How does a binder grip a surface where greasy side chains sit between charges of both signs? That is the problem posed by this site on the Lsr2 protein from Streptosporangiales: leucines, valines and methionines invite burial, while a glutamate, a lysine and an arginine need water or polar partners.

The target sequence, possibly a single domain: MANQPLYTLIDGEPVLSHEAVALLIDMPPETVRAEWQRQAAQGEPGMTLPDSWVKRGKRIRKEVAAALGHEPGMKEAVDHLAAKARAS

The starting binder, a nanobody: EVQLVESGGGLVQPGGSLRLSCAASGFTFDWFYSIGWVRRAPGKGEELVARISLDTGRTSYADSVKGRFTISADISKNTAYLQMNSLRVEDTAVYYCARYPPRVPGVPDPPDYWGQGTLVTVSS

Predicted complex (target, then binder):
């Protein structure tokens, strides 16, 4: 029915759903959710990103920058990637 | 291993200035993170003094330091800074650098890594 938003803004900063993170690192959303559930079960603080995910995010950031013609922020990149996914 | 190493603390007179540095290793500054400075005075709780988003560059400050402290980050040096001007005796504390992971709905916003701290003493 109604979908959860990909992100919300708190004080101008995005709060990202696991789907939004998945777009930013080009991974299945269930993989992101499963990893964060694993971290929570282990009592780990926050929602830490594995190094390999950060590396994937750097690649995605470059691709979005090339498509937009400027360096994006995370909010802008999520919007772009979500629109791209809908058009395919 | 993620590490945050603070430096630049010391003894300074009221009205003076100090600049703290926070050198990061084991990860690179990236848009997923923000960096904050948290201070703890003897016998008092923690106070988030300043925070900078590595995504947006937005900064936020505790009311007690607005107009006097400035947080910044140098991505190329993997280092964050806290410029402290017009220091007061009540600014005396151990200052810790902290990394914040991405904000996620329904999850508290705690840092996931802390440094060892650097002592700032403001005394006449």

All structures and outcomes here are computed predictions, untested by experiment. Numbering runs sequentially along each chain, without an antibody scheme. Edited residues always belong to the binder, and the residues they contact to the target. Each mutant is built on and compared with the baseline, the best design so far.

Q: What does Asp30→Tyr/Pro102→Met do? Asp30, in the CDR1 loop, grazes the target's Val54, Lys58 and Arg61; Pro102, in CDR3, rests on Leu49.

A: The mutant ranks lower. Tyr30 hydrogen-bonds to the target backbone and Met102 meets Trp36, but the binder's Arg103 loses its backbone bond to Leu16. Removing proline may loosen CDR3.

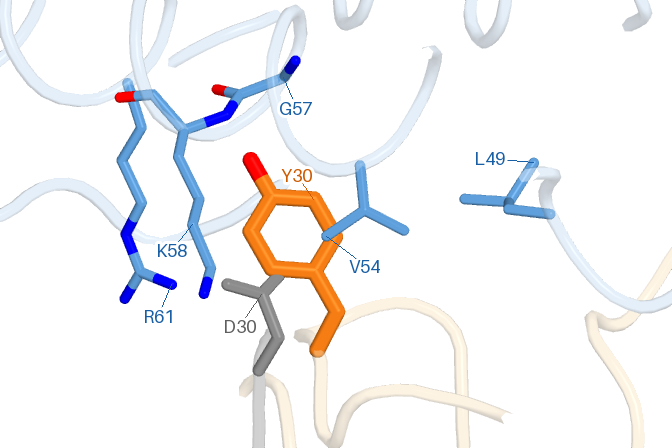
Asp30→Tyr near target Gly57, Lys58 and Arg61, with the old side chain gray, the new one orange and target residues blue. Each close-up shows one of several predicted models, with close polar atoms joined by dashes; only those that persist from model to model count as bonds in the text.

Q: How about Ser53→Asp/Arg99→Gly? Ser53, in CDR2, hydrogen-bonds to target Glu13, while Arg99, in CDR3, only brushes Thr48.

A: It ranks far lower, and the binder cannot be placed reliably. Repulsion between Asp53 and target Glu13 is plausible, as is a floppier CDR3.

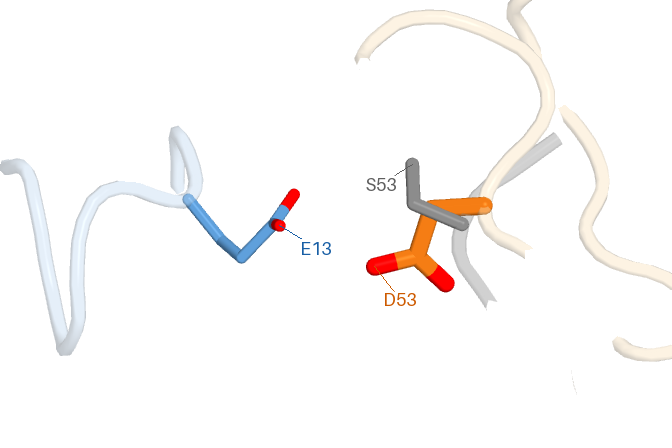
Ser53→Asp with target Glu13.

Q: And Asp55→Ile/Pro105→Asn? Asp55, in CDR2, bonds to the backbone of target Met74 but sits near the like-charged Glu13. Pro105, in CDR3, lies along Val15, Leu16 and Ser17.

A: This pair ranks lower. Asn105 bonds to Leu16's backbone and to His18, while Ile55 touches Pro14 and Met74. Losing aspartate's hydrogen bond may outweigh those gains.

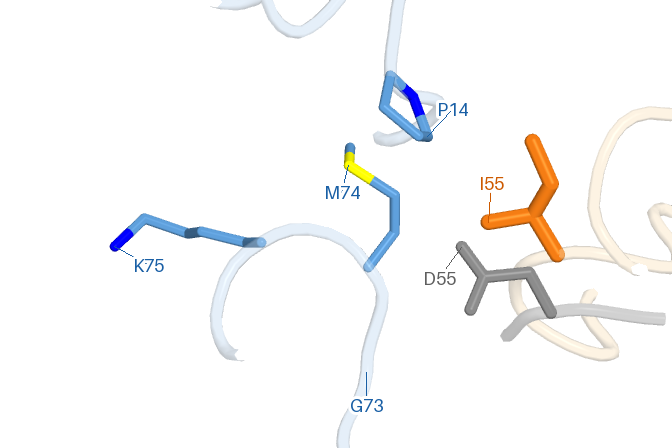
Asp55→Ile near target Pro14 and Met74.

Q: What happens with Asp30→Lys/Ser53→Lys? Asp30 skims the target's basic patch, and Ser53 bonds to Glu13.

A: The lysines rank lower. They lie against Arg61 and Glu13 respectively, without a salt bridge, and the binder's Thr56 loses Glu13, perhaps through crowding.

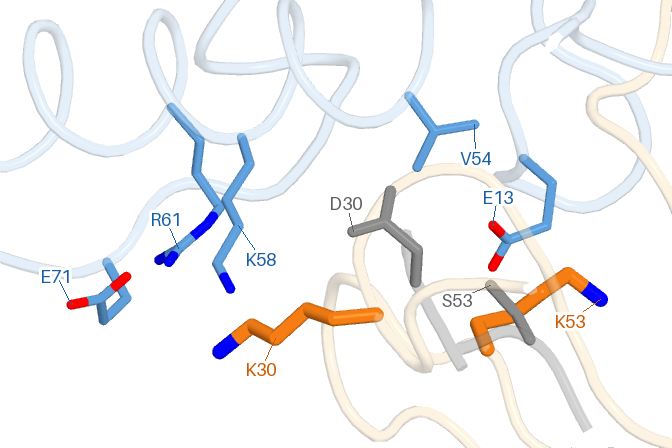
Asp30→Lys/Ser53→Lys with target Arg61 and Glu13.

Q: Where does Thr56→Tyr/Pro110→Val land? Thr56, in CDR2, hydrogen-bonds to target Glu13; Pro110, in CDR3, hardly reaches Gly46.

A: It ranks higher and becomes the baseline. Tyr56 bonds to Gly73's backbone, Val110 finds no lasting partner, and the binder's Phe32 gains Leu16 and Val21. Either edit could be responsible.

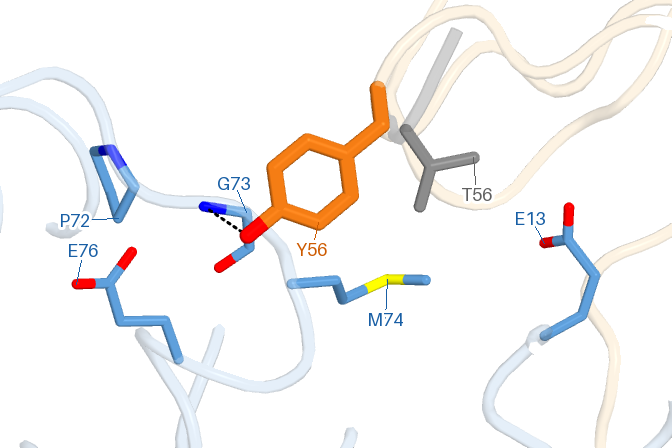
Thr56→Tyr near target Glu13 and Gly73.

Q: What follows from Trp31→Met/Arg58→His? Trp31, in CDR1, nestles among target Leu24, Arg61, Pro72, Gly73, Met74 and Ala77. Arg58, in CDR2, salt-bridges Glu13 and bonds to Gly12's backbone.

A: The result ranks lower. Met31 retains only Arg61 and Met74, and His58 hydrogen-bonds to Glu13. Methionine probably underfills the space that the broad ring occupies.

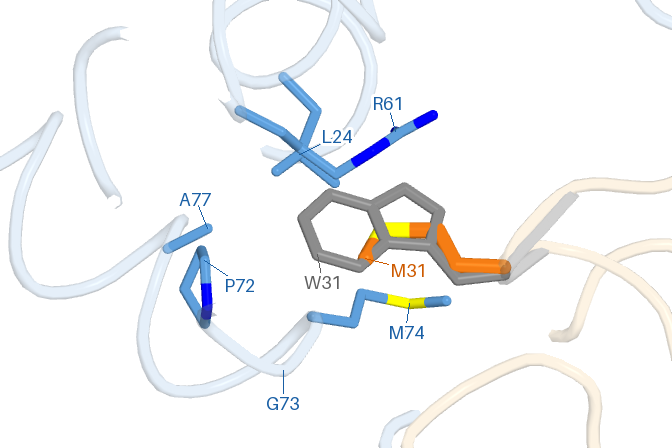
Trp31→Met among target Leu24, Arg61 and Met74.

Q: How does Arg58→Ser/Pro105→Ile fare? Arg58 holds target Gly12 and Glu13, while Pro105 now touches just Val15.

A: It ranks higher, and both edits are carried forward. Ser58 hydrogen-bonds to Glu13. Ile105 covers Val15 through Ser17 and bonds backbone to backbone with Leu16, plausibly using the amide hydrogen that proline lacks.

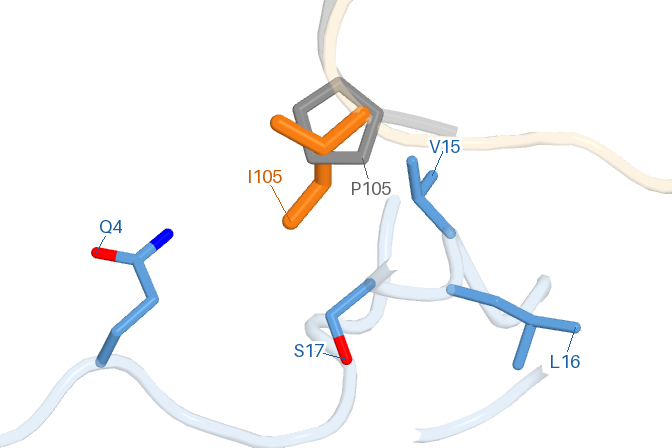
Pro105→Ile beside target Val15, Leu16 and Ser17.

Q: What about Tyr33→Ile/Pro108→Leu? Tyr33, in CDR1, lightly touches target Leu49 and Val54; Pro108, in CDR3, grazes Pro45 and Gly46.

A: This mutant ranks far lower. Ile33 still brushes Leu49 and Leu108 settles on Pro45, so the contacts offer little explanation.

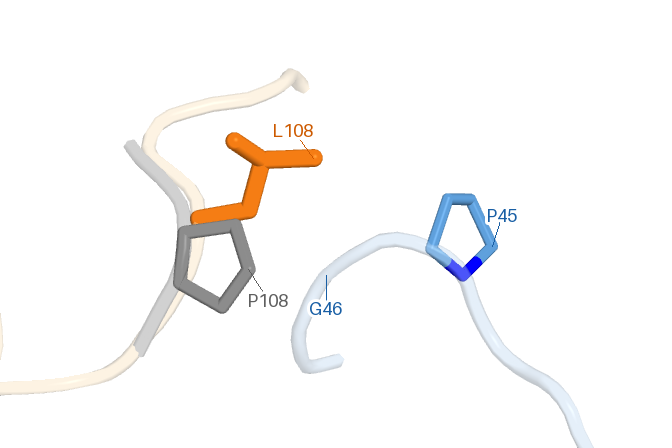
Pro108→Leu near target Pro45 and Gly46.

Q: What comes of Ser53→Ile/Arg103→Trp? Ser53 now scarcely meets target Glu13. Arg103, in CDR3, leans on Val15 and pairs with Leu16's backbone.

A: It ranks lower, although Trp103 keeps those contacts and adds Ile10 and Glu13. Ile53 also presses on Glu13, so the cost may lie in shielding a charge from water.

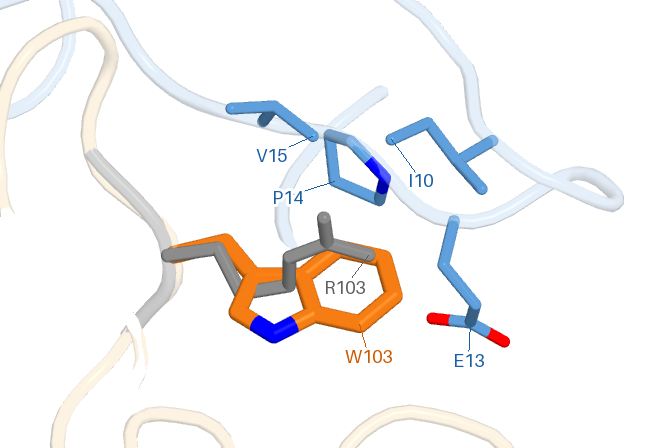
Arg103→Trp with target Ile10, Glu13 and Val15.

Q: And Trp31→Pro/Ile105→Pro? Trp31 fills the hollow around target Met74, and Ile105 runs along Val15 to Ser17.

A: The prolines rank far lower. Pro31 keeps only Arg61 and Met74; Pro105 keeps Val15 but loses the bond to Leu16. Both losses probably contribute.

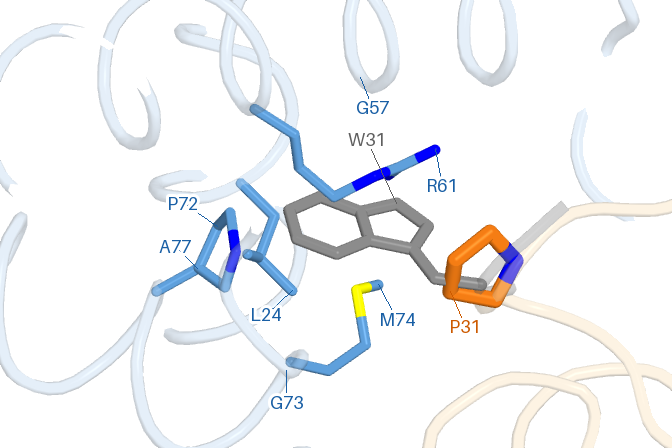
Trp31→Pro among target Leu24, Arg61 and Met74.

Q: How does Tyr56→Phe/Pro102→Arg compare? Tyr56 lies against target Gly73 and Lys75, and Pro102 against Leu49.

A: It ranks far lower. Phe56 meets Pro72 and Gly73, while Arg102 leaves Leu49, salt-bridges Glu13 and bonds to Pro14's backbone. Proline's rigidity or tyrosine's hydroxyl may matter more than these additions.

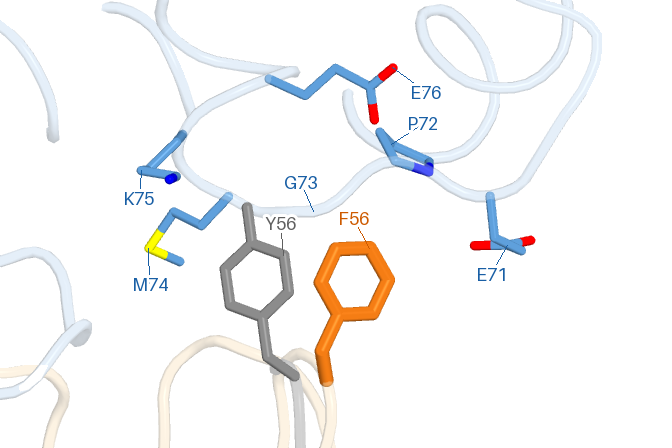
Tyr56→Phe near target Pro72, Gly73 and Lys75.

Q: What does Ser58→Tyr/Val104→Tyr do? Ser58 bonds to target Glu13; Val104, in CDR3, touches Trp36.

A: The rank is essentially unchanged, and the baseline stays. Tyr104 adds Val21 and Met47, while Tyr58 rests on Gly12 and Glu13 without the hydrogen bond. Gain and loss may cancel.

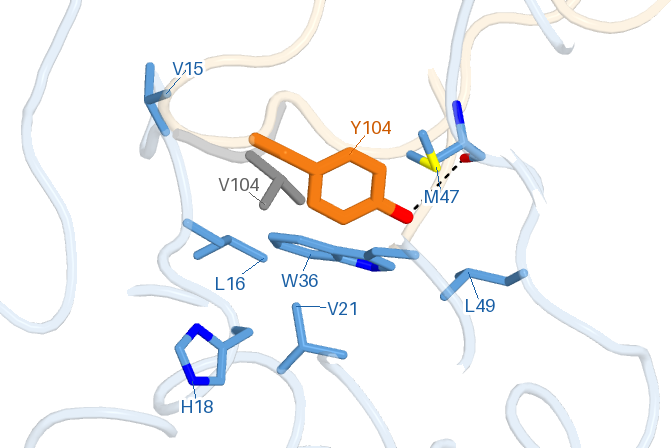
Val104→Tyr among target Val21, Trp36 and Met47.

Q: What about Asp30→Arg/Val107→Met? Asp30 now contacts target Lys58 and salt-bridges Arg61. Val107, in CDR3, sits on Gly46 and Met47.

A: Together they rank far lower. Both new side chains make only glancing contact, and Arg30 likely faces repulsion from the basic patch.

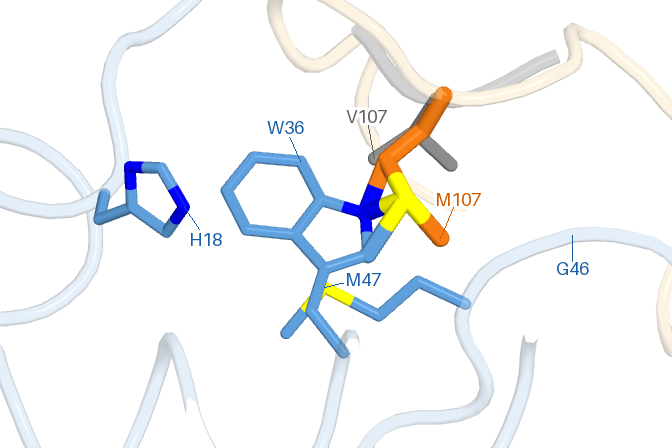
Val107→Met near target Trp36, Gly46 and Met47.

Q: Where does Asp30→Asn/Phe32→Tyr land? Asp30 pairs with target Arg61; Phe32, in CDR1, tucks against Leu24, Leu49, Gly57 and Met74.

A: Small as the edits are, it ranks far lower. Asn30 loses the salt bridge and Tyr32 loses Leu24. A hydroxyl may be unwelcome in such oily surroundings.

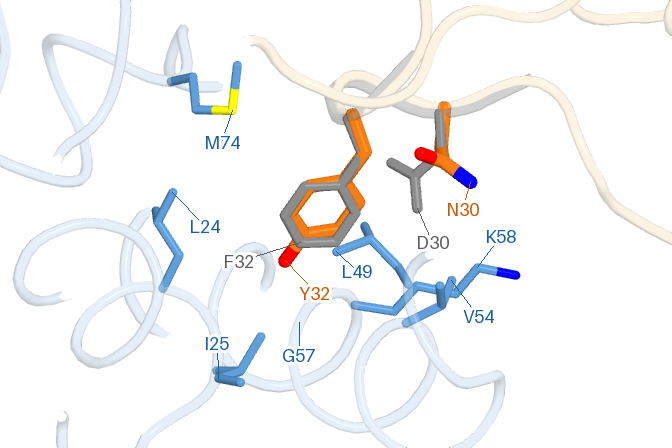
Asp30→Asn/Phe32→Tyr with target Leu24, Leu49, Lys58 and Met74.

Q: What happens with Asp55→Glu/Val110→Ile? Asp55 bonds to the backbone of target Met74, and Val110 now touches Pro45.

A: The mutant ranks far lower. Glu55 keeps the bond and Ile110 adds Gly46, but the binder's Phe32 loses Leu24 and its Tyr56 loses Gly73. The larger side chains might shift the fit, though the contacts hardly explain so large a drop.

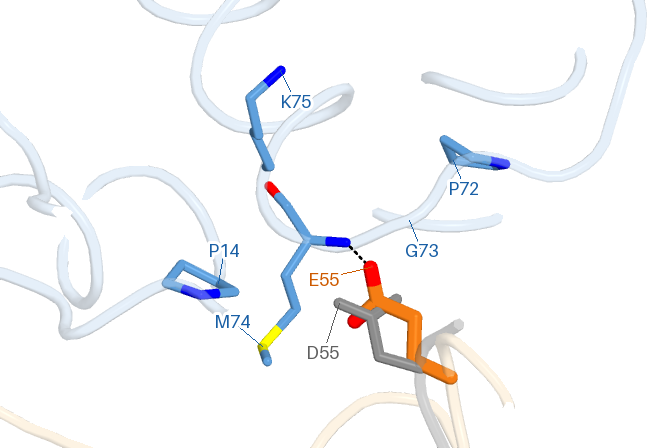
Asp55→Glu beside target Gly73 and Met74.

Q: How does Tyr56→Thr/Val104→Ile fare? Tyr56 rests on target Gly73 and Lys75, and Val104 on Trp36.

A: It ranks higher, so both edits stay. Thr56 regains its hydrogen bond to Glu13, and Ile104 meets Val21 in place of Trp36. Either the polar pairing or the hydrophobic fit could explain the rise.

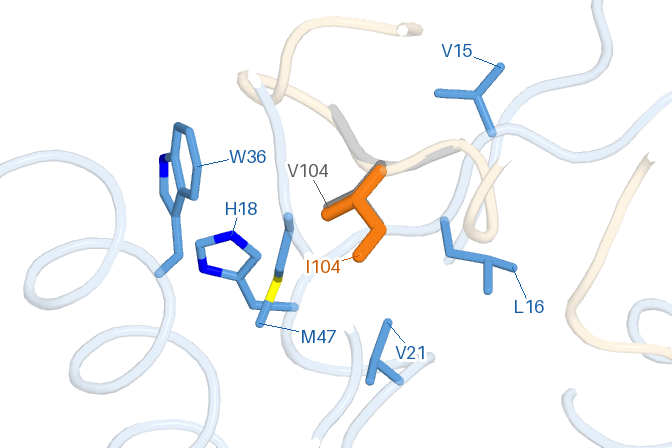
Val104→Ile near target Val21 and Trp36.

That mutant is the best overall and ranks far higher than the start, with a confidently predicted interface. Its net edits are Arg58→Ser/Val104→Ile/Pro105→Ile/Pro110→Val.

Its sequence: EVQLVESGGGLVQPGGSLRLSCAASGFTFDWFYSIGWVRRAPGKGEELVARISLDTGSTSYADSVKGRFTISADISKNTAYLQMNSLRVEDTAVYYCARYPPRIIGVPDVPDYWGQGTLVTVSS

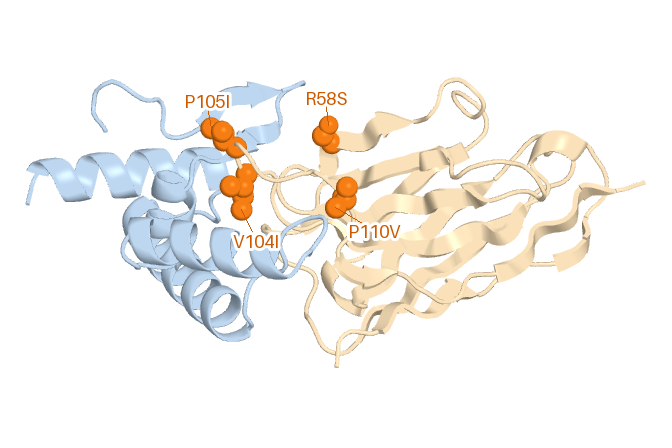
The final complex, with the target pale blue, the binder pale orange and side chains that differ from the start as orange spheres.

Because edits always come in pairs, each position's role is an inference. In the binder's CDR1, the predictions favor an acidic Asp30 facing target Arg61, with aromatic Trp31 and Phe32 against Leu24 and Met74. In CDR2, they favor small hydroxyl side chains at 53, 56 and 58 around target Glu13, though tyrosine is tolerated at the latter two, plus Asp55 at Met74's backbone.

In CDR3, they favor Pro102 on target Leu49, backbone bonds from positions 103 and 105 to Leu16, and branched hydrophobic side chains at 104, 105 and 107. They argue against shrinking the binder's Trp31, removing Asp30's negative charge, putting charge or bulk at 53, and trading Pro102 or Pro108 for larger side chains, even ones that make new contacts.